# A nanobody against a DUF3456 protein, edit by edit

A methionine sits midway along a short strand of our target, a DUF3456 domain-containing protein from Lymnaeoidea. The starting nanobody lays its CDR3 loop along that strand, backbone to backbone, while its framework and CDR2 meet a nearby phenylalanine.

The target: MNCKVVIILFLVNFTVMHAQRKKDLNEEELAKLKEQTGIDPNEVSDDAIILSPPKLTEEDEGSKFMPEAYRCDACRSMSYLFVQKFTKAEVKKKGAKLSYVEILETVEELCHDEFKEIGVKNVLGHNRFSGPGLNTAQMSGMVDAGGVWKNRMQKLCEELVGEFEEDGIYAMWDDPEMSFEADLCSSYCRNQRRANTEL

The starting nanobody: QVQLVETGGGSVQAGDSLTLSCAASERLSNIDIIGWYRQVPGKEREPVAALFVATGATNYADSVEGRFTISRDNAKNTMYLRMSSLKPEDTAVYYCAALVQVAPNIAILYWGQGTQVTVSS

Structure prediction before any mutation:
Amino acid sequence: MNCKVVIILFLVNFTVMHAQRKKDLNEEELAKLKEQTGIDPNEVSDDAIILSPPKLTEEDEGSKFMPEAYRCDACRSMSYLFVQKFTKAEVKKKGAKLSYVEILETVEELCHDEFKEIGVKNVLGHNRFSGPGLNTAQMSGMVDAGGVWKNRMQKLCEELVGEFEEDGIYAMWDDPEMSFEADLCSSYCRNQRRANTEL
Amino acid sequence: QVQLVETGGGSVQAGDSLTLSCAASERLSNIDIIGWYRQVPGKEREPVAALFVATGATNYADSVEGRFTISRDNAKNTMYLRMSSLKPEDTAVYYCAALVQVAPNIAILYWGQGTQVTVSS
Repeated sequence: MNCKVVIILFLVNFTVMHAQRKKDLNEEELAKLKEQTGIDPNEVSDDAIILSPPKLTEEDEGSKFMPEAYRCDACRSMSYLFVQKFTKAEVKKKGAKLSYVEILETVEELCHDEFKEIGVKNVLGHNRFSGPGLNTAQMSGMVDAGGVWKNRMQKLCEELVGEFEEDGIYAMWDDPEMSFEADLCSSYCRNQRRANTEL
Repeated sequence: QVQLVETGGGSVQAGDSLTLSCAASERLSNIDIIGWYRQVPGKEREPVAALFVATGATNYADSVEGRFTISRDNAKNTMYLRMSSLKPEDTAVYYCAALVQVAPNIAILYWGQGTQVTVSS
């Protein structure tokens, strides 16, 4: 059974790979694929998806902080991770509320997380933040997930803690009258919501 | 998740050789593609070399073909870039990279911290 569905072309010839699937490649392109990867195209599904790395901007690569274009989605992904961490912690306590110390430990654990698989993906010609809890995480693509994205997420987590404090974040999540993501991320998402509406 | 740590950078003279190493926190057999990129200040990061783990196939940027060799040591979870006949134009920060397919339609590209290579005339 041939389960290989990702073909990634390295180097300067990626521009010929606007095709999204193996079946869209002509014989010359298939021969180049075999030369570059060593993969026999006949052993790969015709529906195999071709992925290319996103083209990052200078700000994406150089900034110490989360670039403005991604702050909303980064916060939304962080809110999802908070939900996961708090839910897991309460399950371990059979549904009991966390003590203050347990809240601090849970939030500290998240703010020092490795934030794996978080980065930027090209979606429909635009660089989009990709991370857990976002619809972009489910879209086809290659995520550029470098150490800079980890550091930016850790700093964002620290910013949120600085604004709301650990127990404030827990109380916000625990309050059935609040929309956790929207309330946690309101200052980050105002401009992003306008952009998403226009698209 | 894959953590990558580059070593072996430094200053050398034109014509010298230098070998970069990159230690991975994951078995190389769990990585689909290992590779090297480089970046000159003010320019975009560019690919230098790649090795497709399942097939052993390699490919190189035109500017380094014949001078650079990517290799690996699976027992040490380490990849290498042997750079020979170095030119001042090879001066850059070199990054190792690892690509892991995590779903049929999703791959994650991980990066090391980078190591500086400086080639003097």

Every structure and binding change here comes from a prediction model, not from the lab. Each trial edits the reference, meaning the best design so far. Edited residues belong to the nanobody and the residues they touch to the target, numbered sequentially along each chain rather than by an antibody scheme.

## The CDR3 strand and CDR2

Q: Leu109 in CDR3 rests on the target's Met142 and forms backbone hydrogen bonds with Val143 and Ala145. Does isoleucine in its place compromise predicted binding?

A: No, it roughly matches the reference, which stays. Ile109 keeps those contacts and also reaches Phe10 and Asp144. A hydrophobic side chain of the same size apparently does the same job.

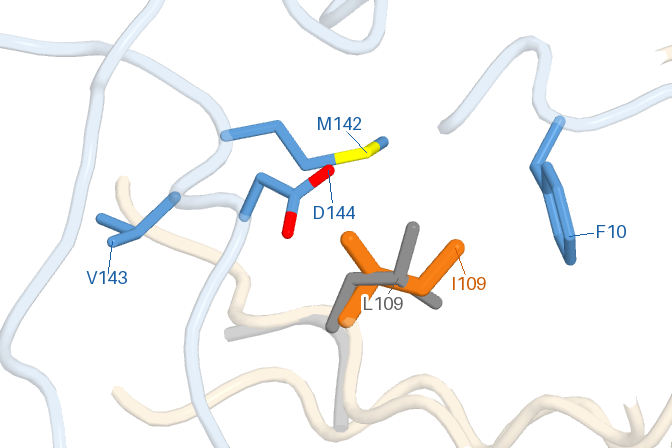
Isoleucine in place of Leu109 beside Phe10, Met142 and Asp144, with the old side chain gray, the new one orange and target residues blue. In every panel, a dashed line is a polar contact in that particular model; the text goes by what most predictions agree on, which may be fewer bonds.

Q: Asn59 in CDR2 touches Leu11 and hydrogen-bonds to Gln36's backbone, Ile108 lies against Glu117 and Val143, and Leu109 against Met142. Do tyrosine in place of Asn59, threonine in place of Ile108 and tyrosine in place of Leu109 improve predicted binding?

A: No, they make it far worse. The model cannot place this variant reliably, so there are no new contacts to read and no single edit to blame.

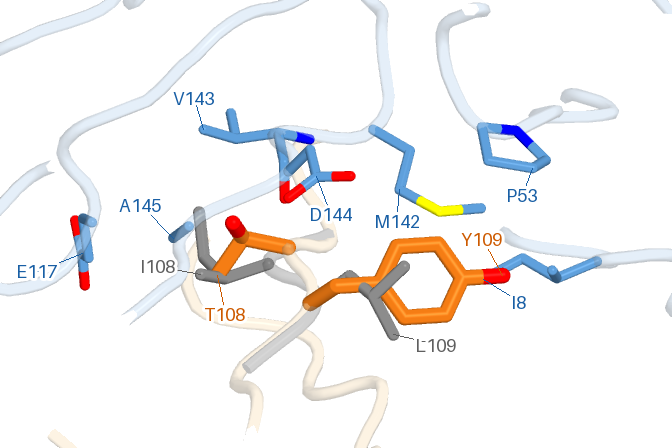
Tyrosine in place of Leu109 and threonine in place of Ile108, overlaid on the reference pose near Glu117, Met142 and Val143.

Q: Ala50 in CDR2 sits against Phe10. Would valine in place of Ala50 make predicted binding better or worse?

A: Neither, so the reference stands. Val50 only grazes Phe10 and Val12, suggesting that the extra bulk finds little to grip.

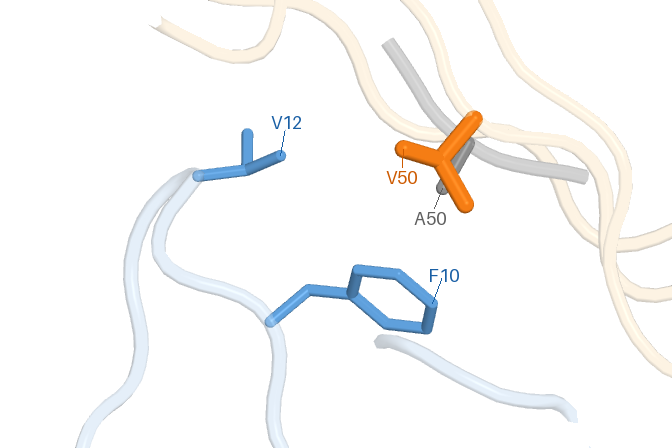
Valine in place of Ala50, with the target's Phe10 and Val12.

Q: Tyr110 in CDR3 just brushes Glu117 and Ala145. Is phenylalanine in place of Tyr110 tolerated without loss of predicted affinity?

A: No, predicted affinity falls. The nanobody docks differently, leaving Phe110 faintly touching Val44. The old contacts don't explain why removing a hydroxyl matters this much.

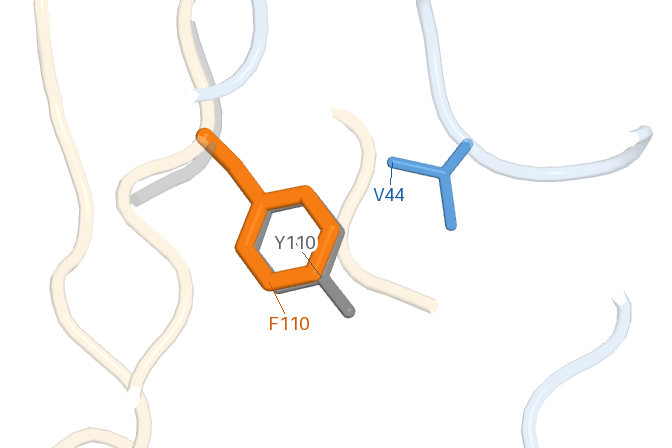
Phenylalanine in place of Tyr110 near the target's Val44, with the reference overlaid on the variant's pose.

Q: Does lysine in place of Leu109, the side chain resting on Met142, compromise predicted binding?

A: Yes, severely, and no dependable pose emerges. A likely reason is the cost of burying a charge against a greasy methionine.

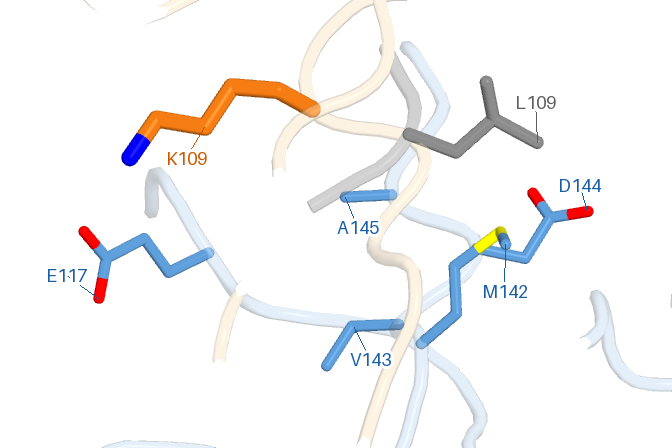
Lysine in place of Leu109, overlaid on the reference pose near Met142, Val143 and Asp144.

Q: Does tyrosine in place of Leu109, as the only edit at this Met142 contact, make the nanobody stick better in the model?

A: No, predicted binding is worse. Tyr109 keeps the backbone bonds and touches Met142 and Leu9, but a large, flat ring probably fits here less well than a compact aliphatic group.

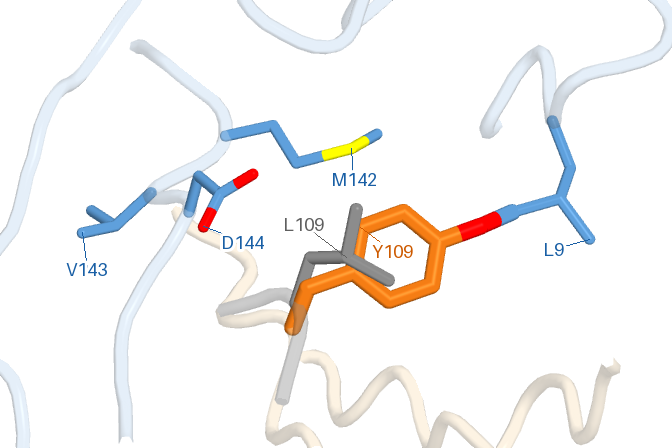
Tyrosine in place of Leu109, with the target's Leu9, Met142, Val143 and Asp144.

## CDR1 and its CDR3 neighbours

Q: Ile33 in CDR1 leans on Ile8. Would tyrosine in place of Ile33 be expected to help or hurt binding?

A: Neither, and the reference keeps its isoleucine. Tyr33 meets Phe10 instead of Ile8, seemingly an even trade of hydrophobic partners.

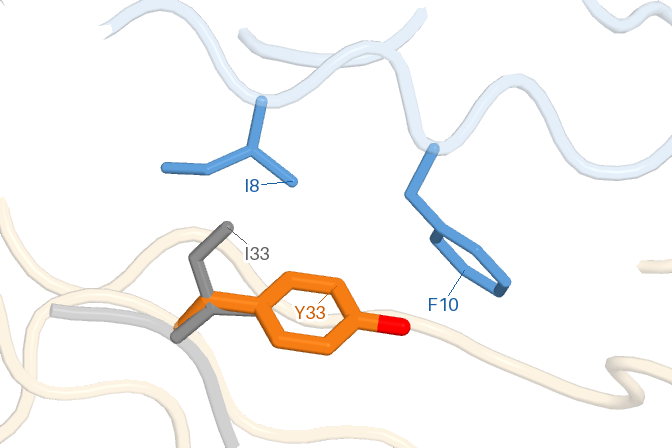
Tyrosine in place of Ile33, with the target's Ile8 and Phe10.

Q: Ala57 in CDR2 touches Thr37. In CDR3, Asn105 hydrogen-bonds to Ser140 and pairs its backbone with Gly141, while Ala107 pairs with Gly141 and Val143. Are tyrosine in place of Ala57, histidine in place of Asn105 and glutamate in place of Ala107 tolerated?

A: No, predicted affinity drops sharply, and the docking is uncertain. Larger side chains at 105 and 107 might disturb the strand pairing, but the effects cannot be separated.

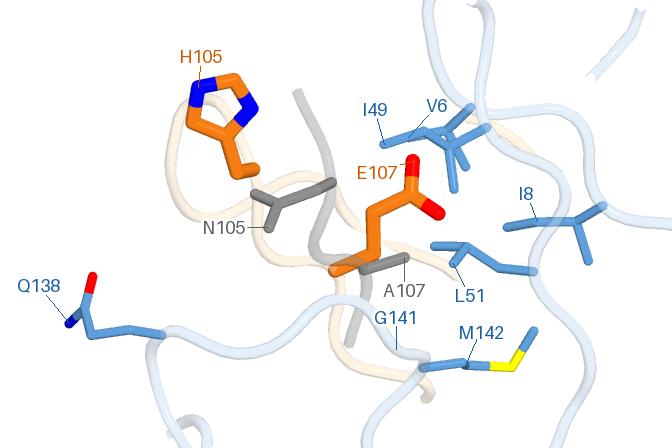
Histidine in place of Asn105 and glutamate in place of Ala107, overlaid on the reference pose near Gln138, Gly141 and Met142.

Q: Ile33 contacts Ile8, Leu99 in CDR3 contacts Ile8 and Met142, and Tyr110 skims Glu117 and Ala145. Do leucine in place of Ile33, serine in place of Leu99 and methionine in place of Tyr110 compromise predicted binding?

A: Yes, heavily, with no trustworthy pose. Serine would strip hydrophobic surface from beside Met142, though either of the other edits could contribute.

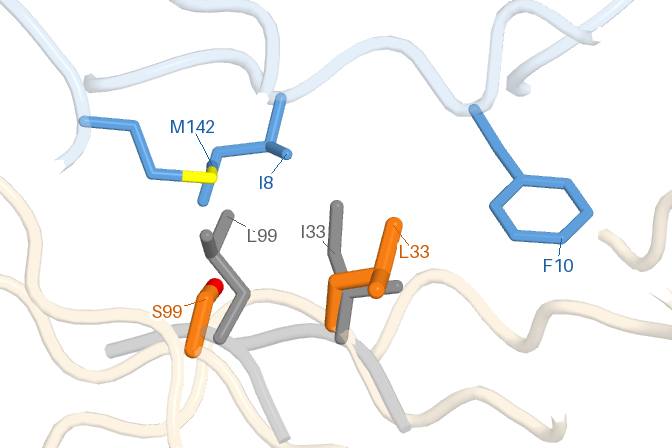
Leucine in place of Ile33 and serine in place of Leu99, with the target's Ile8, Phe10 and Met142.

Q: Ile34 in CDR1 has no consistent contact with the target. Does leucine in place of Ile34 strengthen predicted binding?

A: Yes, and this design becomes the reference. Leu34 itself hardly reaches Phe10. Elsewhere, the nanobody's Tyr110 settles onto Ala145, while its Gln101 leaves Val6. The benefit may be indirect, through the way the loops sit.

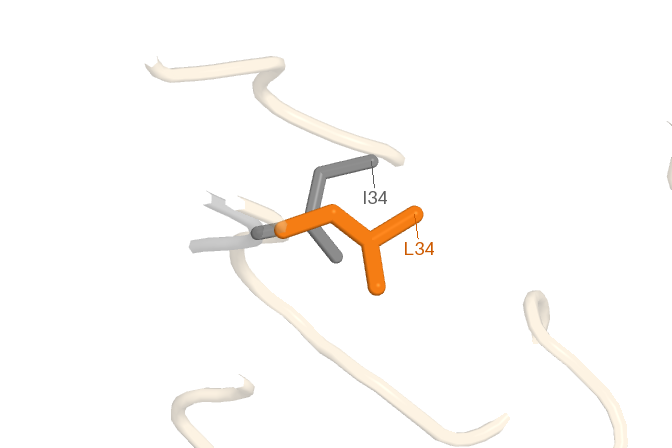
Leucine in place of Ile34, with no target residue close enough to draw.

## The CDR3 tip and base

Q: Asn105 hydrogen-bonds to Ser140 and to Gly141's backbone. Would aspartate in place of Asn105 make predicted binding better or worse?

A: Worse. The nanobody adopts another pose, with Asp105 against Pro53 and both bonds gone. Aspartate has nearly the same shape but adds a charge and cannot donate a side-chain hydrogen bond, and either difference could matter.

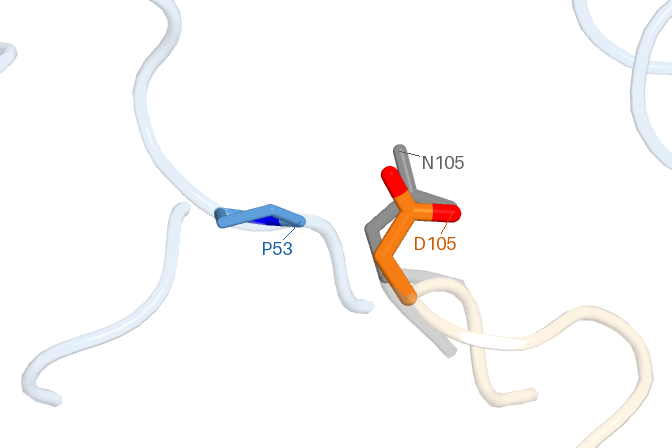
Aspartate in place of Asn105 near the target's Pro53, with the reference overlaid on the variant's pose.

Q: In the current reference, Leu99 rests on Met142. Is isoleucine in place of Leu99 tolerated without loss of predicted affinity?

A: Yes, and predicted affinity even improves, so Ile99 joins Leu34 in the reference. It touches both Phe10 and Met142, and its earlier branching may suit the space between them. The gain comes despite losses nearby, including a hydrogen bond from the nanobody's Tyr37 to Phe10's backbone.

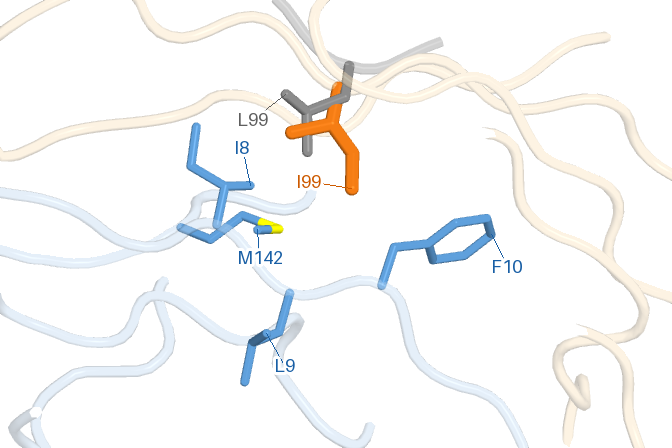
Isoleucine in place of Leu99, with the target's Ile8, Leu9, Phe10 and Met142.

Q: With Ile99 installed, Asn105 still bonds to Ser140 and Gly141. Does aspartate in place of Asn105 compromise predicted binding in this setting?

A: Yes, and here the loss is large. Again the pose changes and Asp105 ends up on Pro53. The repeat supports the idea that the neutral amide helps hold this end of the strand in register.

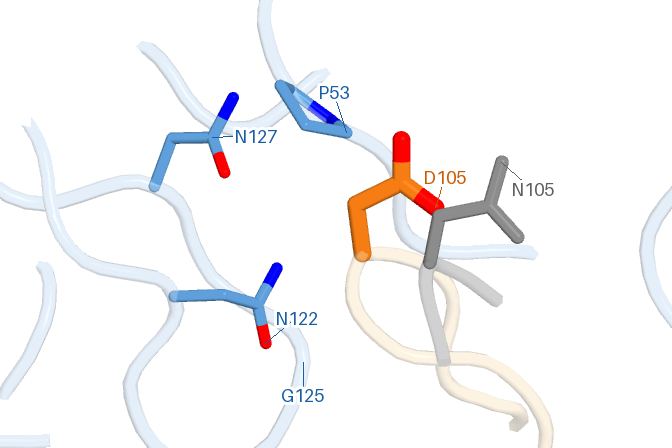
Aspartate in place of Asn105 near the target's Pro53, Asn122, Gly125 and Asn127, with the reference overlaid on the variant's pose.

## Along the strand and around its edges

Q: In CDR3, Gln101 touches Ile8, Ile108 touches Glu117 and Val143, and Leu109 touches Met142 and Asp144. Do methionine in place of Gln101, leucine in place of Ile108 and isoleucine in place of Leu109 improve predicted binding?

A: Yes, and all three enter the reference. Met101 stays on Ile8, Leu108 adds Ala145, and Ile109 adds Pro53. The pose shifts, bringing the nanobody's Tyr37 onto Pro53 and breaking its hydrogen bonds from Gln39 to Glu61 and from Thr55 to Thr37. Broader hydrophobic packing may outweigh those losses, but the credit belongs to the set.

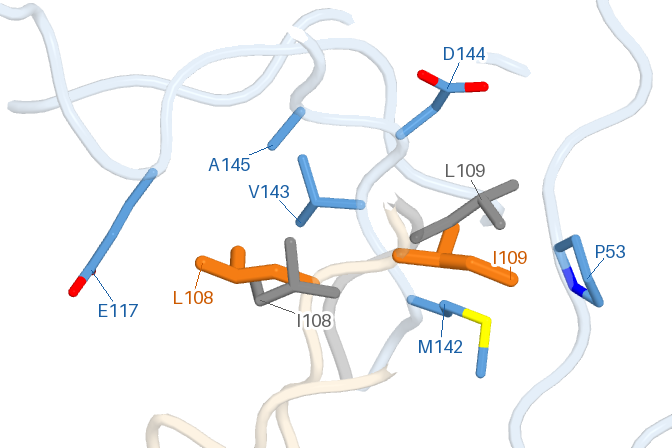
Isoleucine in place of Leu109 and leucine in place of Ile108, with the target's Pro53, Glu117, Met142 and Ala145.

Q: Leu34 now has no lasting target contact, Met101 lies on Ile8, and Ile109 on Pro53, Met142 and Asp144. Would isoleucine in place of Leu34, glutamine in place of Met101 and leucine in place of Ile109 raise or lower predicted affinity?

A: Lower it. Ile34 grazes Phe10, Gln101 touches Val6 and Ile8, and Leu109 loses Asp144. The pose shifts, restoring the Gln39 and Thr55 hydrogen bonds but pulling the nanobody's Tyr37 off Pro53. Ile99 and Leu108 remain, so they do not account for all the gains by themselves.

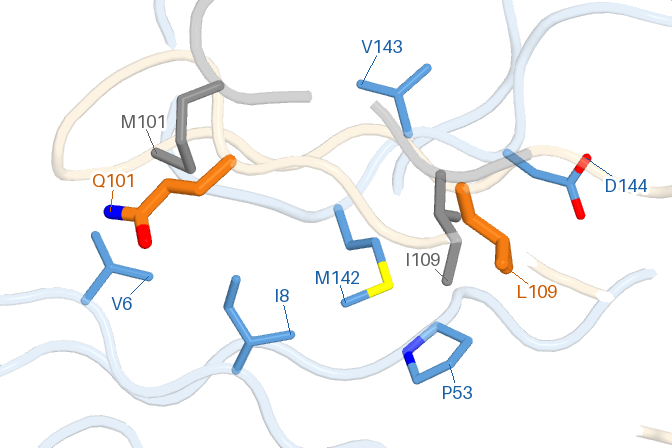
Leucine in place of Ile109 and glutamine in place of Met101, with the target's Val6, Ile8, Pro53 and Met142.

Q: Phe52 in CDR2 now makes only glancing contact with Ile8. Is tryptophan in place of Phe52 tolerated?

A: Yes, with predicted affinity about unchanged, so the reference stays. Trp52 merely skims Ile7 and Ile39, and presumably neither ring contributes much in this pose.

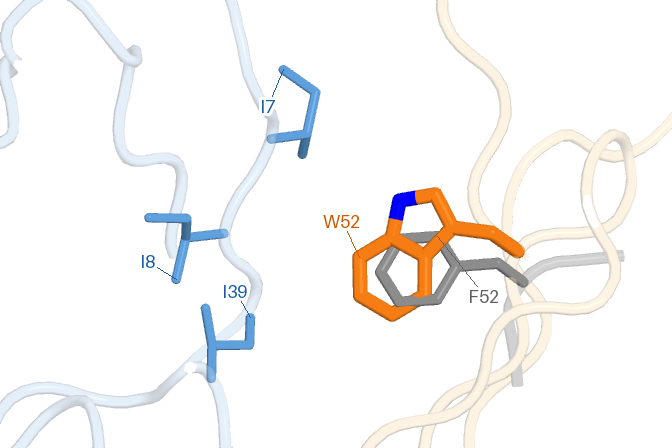
Tryptophan in place of Phe52, with the target's Ile7, Ile8 and Ile39.

Q: Pro104 in CDR3 brushes Val6 and Ile49, Asn105 bonds to Ser140, and Tyr110 rests on Ala145. Do glycine in place of Pro104, proline in place of Asn105 and tryptophan in place of Tyr110 compromise predicted binding?

A: Yes, greatly. Gly104 makes no regular contact. Pro105 touches Ile49 and Ser140 and still pairs with Gly141, but loses the Ser140 hydrogen bond, while Trp110 gains one to Ala145's backbone. The lost bond and an altered turn are plausible causes, though no edit is isolated.

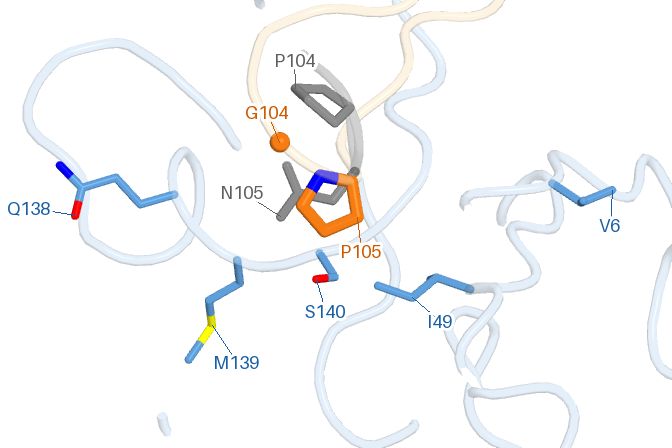
Proline in place of Asn105 and glycine in place of Pro104, with the target's Val6, Ile49 and Ser140.

Q: Ile109 nestles against Pro53, Met142 and Asp144. Does threonine in place of Ile109 make the nanobody stick better in the model?

A: No, predicted binding is far worse. Thr109 keeps the backbone bonds to Val143 and Ala145 but loses all that side-chain packing. Threonine branches like isoleucine yet is smaller and polar, so branching alone seems insufficient.

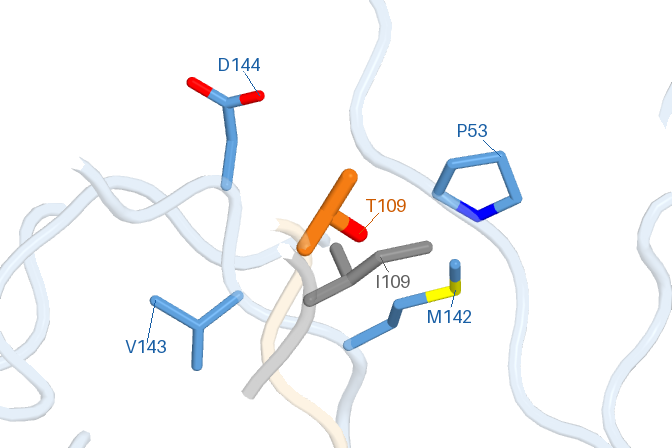
Threonine in place of Ile109, with the target's Pro53, Met142, Val143 and Asp144.

## What this target wants

The best design carries Leu34, Ile99, Met101, Leu108 and Ile109. Its modelled interface is confident, and it is predicted to bind far better than the starting nanobody.

Its sequence: QVQLVETGGGSVQAGDSLTLSCAASERLSNIDILGWYRQVPGKEREPVAALFVATGATNYADSVEGRFTISRDNAKNTMYLRMSSLKPEDTAVYYCAAIVMVAPNIALIYWGQGTQVTVSS

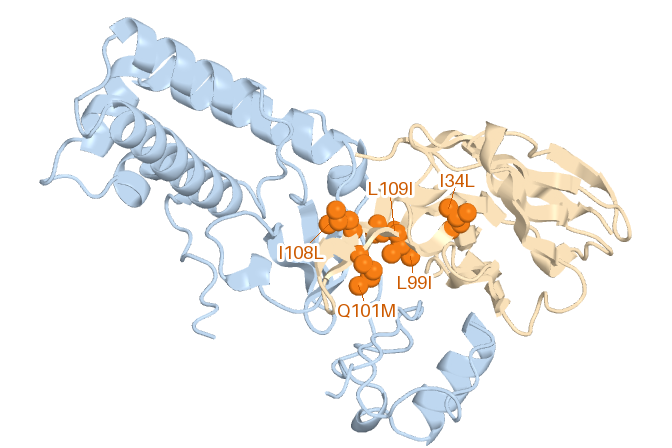
The whole final complex, with the target pale blue, the nanobody pale orange and the side chains that differ from the start as orange spheres.

The predictions favor a CDR3 whose backbone, at positions 105, 107 and 109, pairs with the target's Gly141, Val143 and Ala145. Medium-sized aliphatic side chains should surround the target's Met142: isoleucine at 99, which also reaches Phe10, and isoleucine or leucine at 109. Position 105 favors asparagine for its bond to Ser140, and 110 is best left as tyrosine.

Leucine at 34 helps, probably indirectly, while Met101 and Leu108 are supported only in combination with other edits. Extra bulk at 33, 50 or 52 brings no predicted gain. The edits to avoid are lysine, threonine or tyrosine at 109, aspartate at 105 and phenylalanine at 110.